# Substitutions in a nanobody against the JNK-interacting protein 1 PID domain

Target, the PID domain of Drosophila melanogaster JNK-interacting protein 1: KERYLLGYLGSVETLAHKGTGVVCQAVRKIVGEYGNSPTGQTCILEVSDQGLRMVDRSGPNQNKKDKKPCIDYFYSLKNVSFCAFHPRDHRFIGFITKHPTVQRFACHVFKGSESTRPVAEAVGRAFQRFYQKFIE

Starting nanobody, numbered sequentially along the chain: QVQLQESGGGLVQAGGSLRLSCTTSGRTFSIYVLSWFRQAPGEEREFVGAIILRDGKTYYADSVKGRFTISRDNAKNTFYLQMNSLKTEDTAVYYCAAIYLENDGGVVDIDRYWGQGTQVTVSS

Every structure and outcome here comes from computing and comparing models of the complex, not from measurement.

1. The binder bearing D109L is predicted to stick to the target less well than the running best, here the starting design. In CDR3, D109 forms a salt bridge with target K18 and rests against target F82. Leucine cannot pair with the lysine, which may matter in this setting, but the candidate has no reliable pose to confirm it.

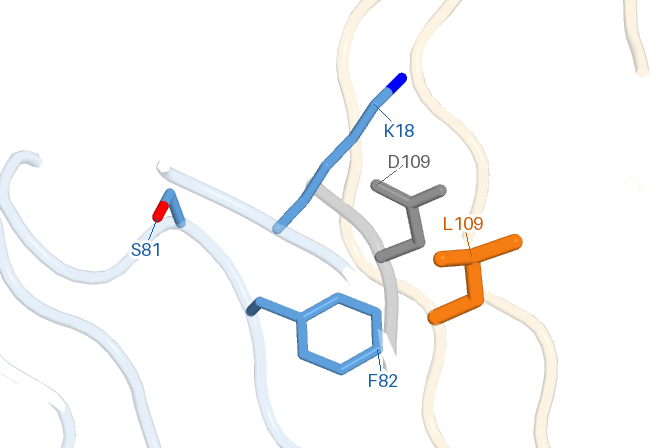
D109L beside target K18, S81 and F82, with the old side chain gray, the new one orange and target residues blue. Here and below, any dashes link polar atoms that lie close in one sampled model; the text goes by what most predictions agree on, which may be fewer bonds.

2. The predicted interface for G105W/V107I is likely worse than that of the running best. In CDR3, the G105 backbone hydrogen-bonds to target R117, while V107 lies against target strand residues F82 and A84. Added bulk may crowd this stretch, but the new pose is uncertain and neither substitution can be blamed alone.

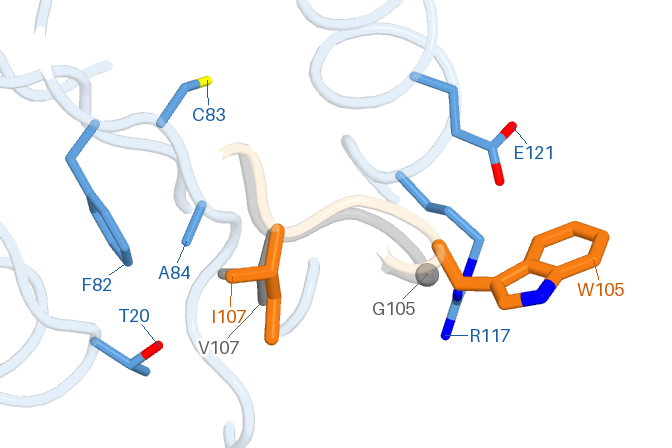
G105W/V107I with target T20, F82, C83, A84, R117 and E121.

3. With Y32F included, the binder is expected to track the running best closely. Y32 in CDR1 touches target Q128 and Y131 and hydrogen-bonds to the backbone of the former. Phenylalanine, lacking the hydroxyl, keeps only the contact with target Y131, and CDR3 loses contacts with target S81, R117 and F127. These losses leave the tie unexplained, and the starting design stays.

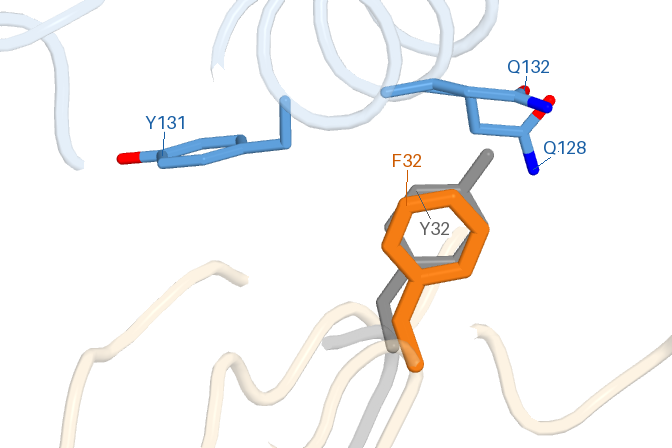
Y32F with target Q128, Y131 and Q132.

4. Y32S/I110F/D111H probably impairs predicted binding. Serine removes the CDR1 ring that meets the target helix. In CDR3, I110 pairs its backbone with target S81 and touches target F127, while D111 hydrogen-bonds to target H17 and forms a salt bridge with target K18. Lost packing, extra bulk or lost charge could each contribute, but the candidate cannot be placed reliably.

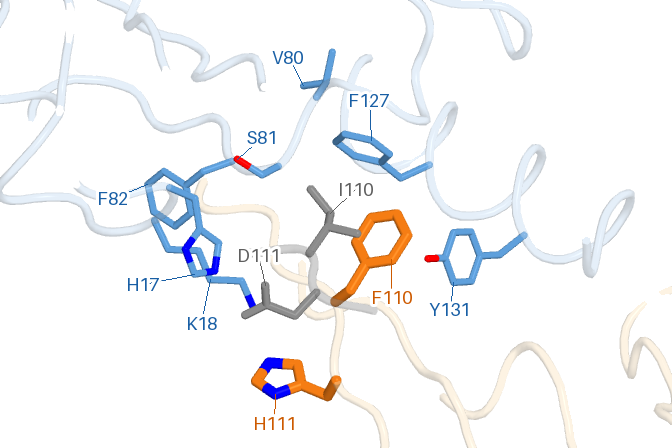
I110F/D111H near target H17, K18, S81, F127 and Y131.

5. With Y59R/I99L/G105F, the modelled complex seems about as tightly bound as the running best. Y59 in CDR2 contacts target I135 and E136, while I99 and G105 in CDR3 meet target Y131 and R117 respectively. The new pose is too uncertain for contacts to explain the tie, and the substitutions are not kept.

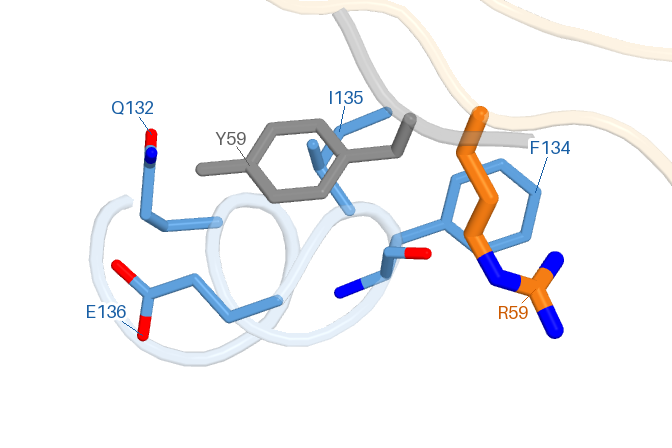
Y59R with target Q132, F134, I135 and E136.

6. The binder bearing V108Y is predicted to hold the target less well than the running best. V108 in CDR3 pairs its backbone with target C83 and sets its side chain between that strand residue and target helix residues G124 and F127. Tyrosine is plausibly too large for this space, although no dependable pose emerges.

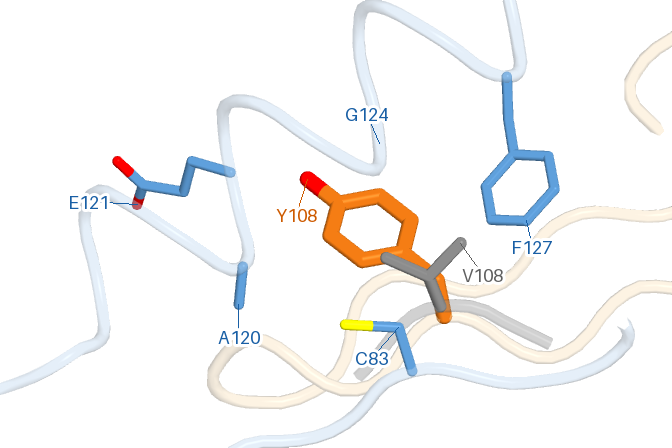
V108Y among target C83, A120, E121, G124 and F127.

7. The computed interface for I99W/D109W/D111T is likely worse than that of the running best. This candidate removes both CDR3 carboxylates that pair with target K18 and puts a large ring where I99 meets target Y131. Either the lost charges or the bulk could be responsible, and the new contacts are unresolved.

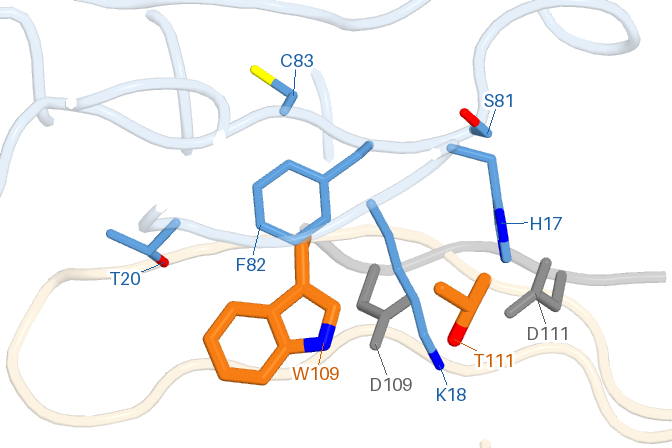
D109W/D111T with target H17, K18, T20, S81, F82 and C83.

8. With Y32F/V33I included, the binder is expected to outbind the running best. In CDR1, V33 only grazes target Y131 and I135, whereas the longer I33 settles against both. F32 still touches target Q128 and Y131, without the hydrogen bond. Binder G106 gains a backbone bond with target F85 as G105 loses its bond to target R117. Since Y32F alone ties, the gain probably depends on the fuller hydrophobic contact of I33. Both substitutions are carried forward.

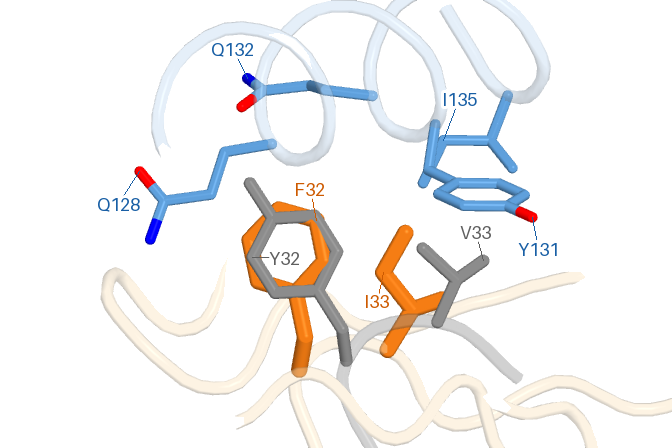
Y32F/V33I with target Q128, Y131, Q132 and I135.

9. G105N/V107W/D109L probably makes little difference to predicted binding. The pose, however, shifts. N105 hydrogen-bonds to target F85, which glycine hardly reaches. Position 107 leaves target F82 and A84 to bond with the backbones of target C83 and A120. L109 gives up the salt bridge, pairs with target S81 and nestles among target V80, F82, V123 and F127. The rearrangement may offset losses, which include two binder residues' contacts with target I135. The running best stays.

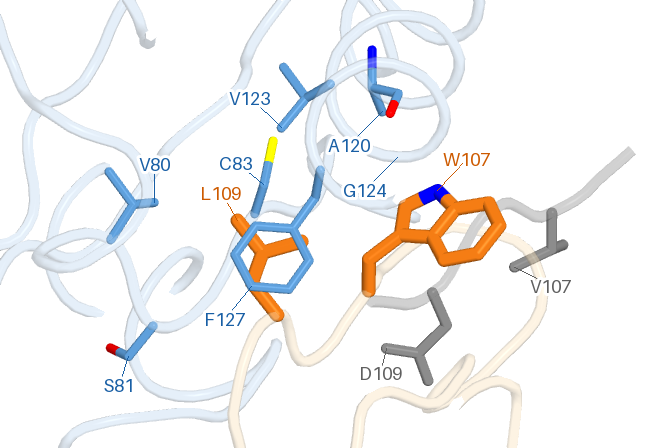
V107W/D109L near target V80, S81, C83, A120, V123 and F127, with the old binder laid onto the new pose.

10. With G106M, the modelled complex seems far more loosely bound than the running best. G106 in CDR3 makes a backbone hydrogen bond with target F85. Glycine allows close approach and unusual backbone angles, so a side chain may disrupt this pairing, though there is no trustworthy pose to check.

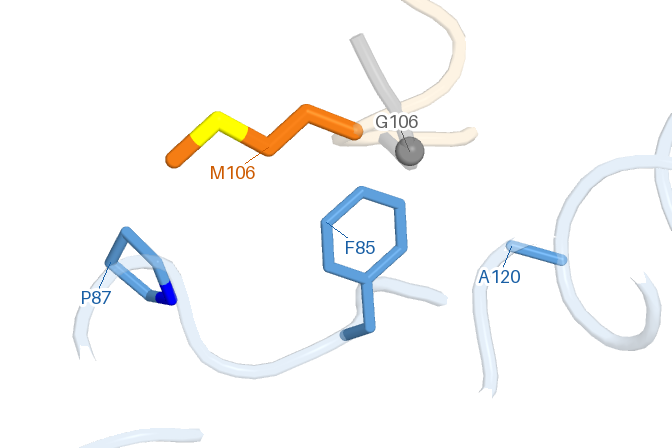
G106M with target F85, P87 and A120.

11. The binder bearing I33Q/G106L/Y113Q is predicted to stick far less well than the running best. Glutamine puts a polar group where I33 meets target Y131 and I135, leucine replaces the glycine paired with target F85, and the outgoing Y113 of CDR3 only brushes target K18. Given G106M, losing the glycine may be enough, but the effects are not separated and the pose is doubtful.

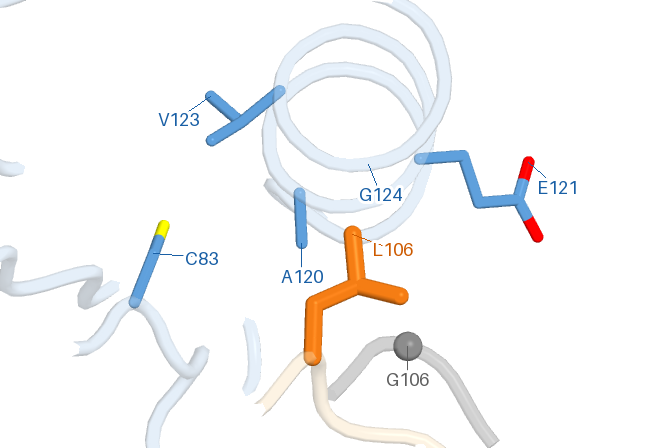
G106L near target C83, A120, E121, V123 and G124, with the old binder laid onto the new pose.

12. The predicted interface for D109E/I110V is likely about equal to that of the running best. E109 keeps the salt bridge with target K18, and V110 keeps the backbone bond with target S81 and contact with target F127 and Y131. Conserved chemistry may explain the tie, although G106 loses its bond to target F85 and binder R27 approaches the like-charged target K18. Neither substitution is kept.

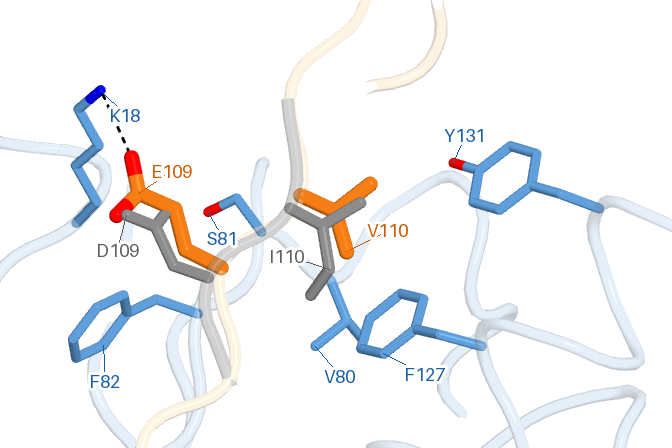
D109E/I110V with target K18, V80, S81, F82, F127 and Y131.

13. With V107W included, the binder is expected to underperform the running best by a wide margin. The valine's place against target F82 and A84 may be too tight for an indole, though the new pose is unreliable. The same tryptophan is tolerated in candidate 9, perhaps because its companion substitutions let the loop sit differently.

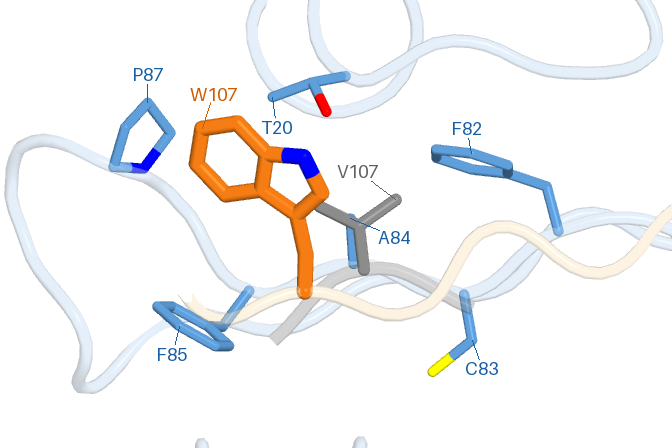
V107W with target T20, F82, C83, A84, F85 and P87.

14. I52K probably improves predicted binding. I52 in CDR2 leans on target Q132 and I135. Lysine trades that packing for a hydrogen bond to target Q132, and binder Y59 gains a bond to the same glutamine. The amide on this part of the helix seems better served by polar partners than by a hydrocarbon. I52K joins the running best.

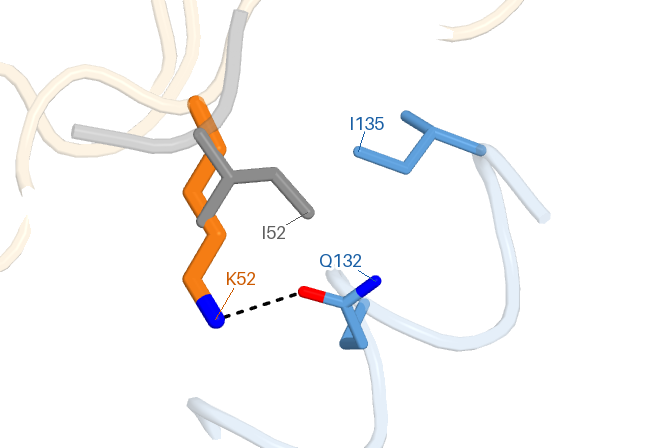
I52K with target Q132 and I135.

15. With G105E, the modelled complex seems about as tightly bound as the running best. Glycine and glutamate alike only skim target F85 and R117, and no salt bridge forms, which may be why the charge brings no benefit. Binder I110 also loses touch with target Y131. The substitution is not kept.

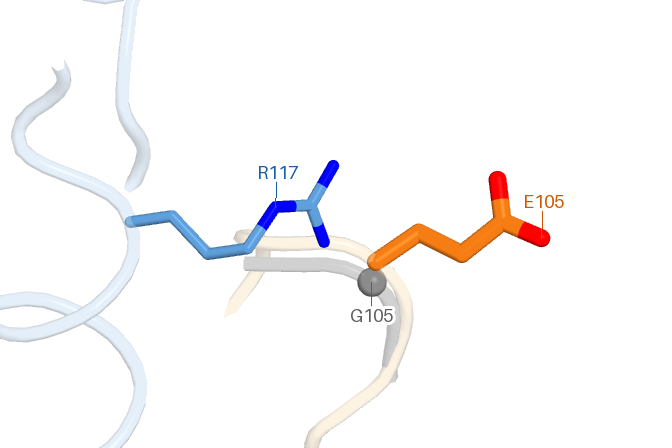
G105E beside target R117.

16. The binder bearing N103S/D104E/I110P is predicted to stick far better than the running best. In CDR3, S103 loses the asparagine's contact with target G124, and position 104 has no lasting contact before or after. Proline has no amide hydrogen and gives up the backbone pairing with target S81, but it still lies against target S81, F127 and Y131, and its backbone now hydrogen-bonds to that tyrosine. Binder Y113 gains a bond to target K18 as D109 loses its salt bridge, and binder F32 and V108 shed some packing. Proline may stiffen the loop in a favorable shape, but no substitution is isolated. All three are carried forward.

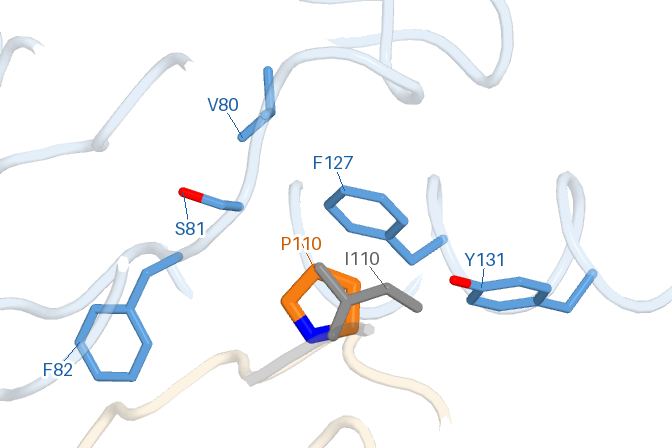
I110P with target V80, S81, F82, F127 and Y131.

17. The computed interface for F32Y is likely on a par with that of the running best. Either ring rests on target Q128, and the restored hydroxyl makes no bond to the target. Binder I33 and A50 lose their helix contacts while K52 reaches target I135 and E102 bonds to target Q128, changes that may cancel. F32 stays.

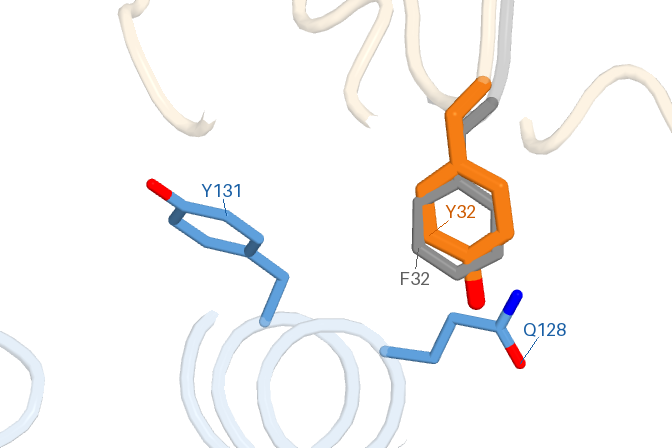
F32Y with target Q128 and Y131.

18. Y100D/D109E probably impairs predicted binding severely. Position 100 in CDR3 has no stable target contact in either form, yet the pose shifts. Position 109 leaves target F82 for a backbone bond with target S81 and a salt bridge with target K98, and binder I33, A50 and Y59 lose helix contacts despite gains nearby. D109E is tolerated in candidate 12, so Y100 may support the loop's shape, but the backgrounds differ.

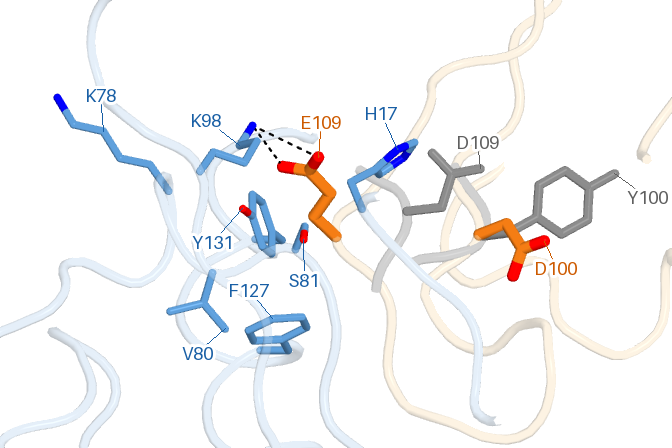
Y100D/D109E near target H17, S81, K98, F127 and Y131, with the old binder laid onto the new pose.

19. With Y59R/V107M, the modelled complex seems more loosely bound than the running best. R59 exchanges the tyrosine's hydrogen bond to target Q132 for one to the backbone of target F134, while M107 touches target F82 as valine does. Binder F47 and A50 come away from target I135, and V108 from target V123. These losses may outweigh new contacts from binder F32, K52 and R54, though neither substitution is tested alone. Both are dropped.

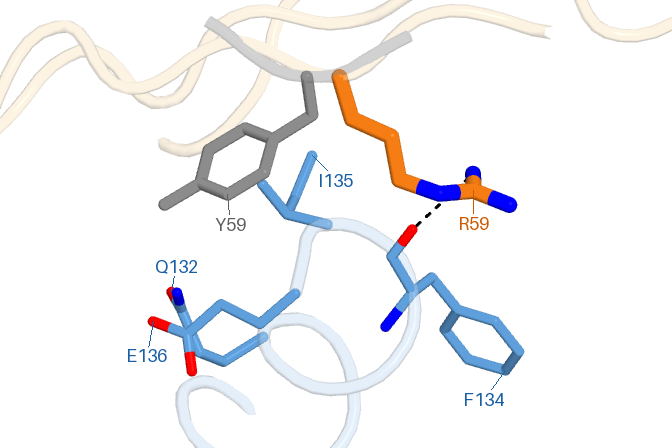
Y59R beside target Q132, F134, I135 and E136.

The overall best is candidate 16, carrying Y32F/V33I/I52K/N103S/D104E/I110P. Its interface is modelled with confidence, and it is predicted to bind far better than the starting design.

Final sequence: QVQLQESGGGLVQAGGSLRLSCTTSGRTFSIFILSWFRQAPGEEREFVGAIKLRDGKTYYADSVKGRFTISRDNAKNTFYLQMNSLKTEDTAVYYCAAIYLESEGGVVDPDRYWGQGTQVTVSS

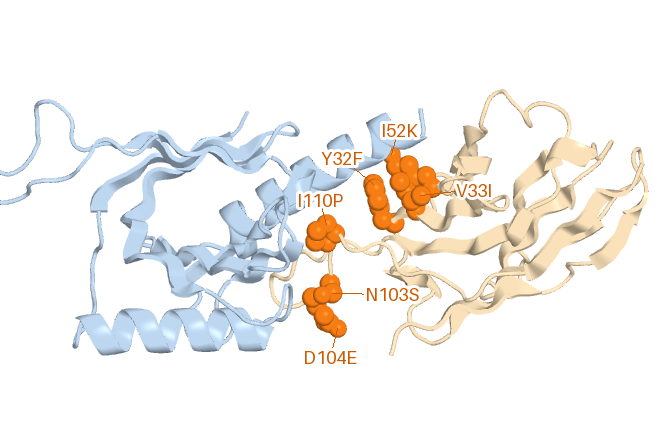
The whole final complex, with the target pale blue, the binder pale orange and side chains that differ from the start as orange spheres.

The predictions favor a binder that lays compact CDR3 residues along the target strand from S81 to F85. Binder G106 and V108 supply backbone pairing, V107 and D109 cover target F82, and V108 and P110 reach target F127 on the helix. Proline at 110 is favored in the company of S103 and E104. Target H17 and K18 are met by polar groups, the carboxylate of binder D111 and, for the lysine, binder Y113 as well.

Along the target helix, the models favor hydrophobic cover: binder L101 on target F127, I33 and I99 on target Y131, and I33, F47, A50 and Y59 around target I135. Target Q132 is best matched by hydrogen-bonding side chains, binder K52 and Y59, while position 32 accepts phenylalanine or tyrosine.

The predictions argue against replacing binder G106, introducing a large aromatic alone at 107 or 108, or making 109 leucine on its own. Combinations that remove binder D111 or Y100 also fare poorly, although the latter has no steady contact with the target.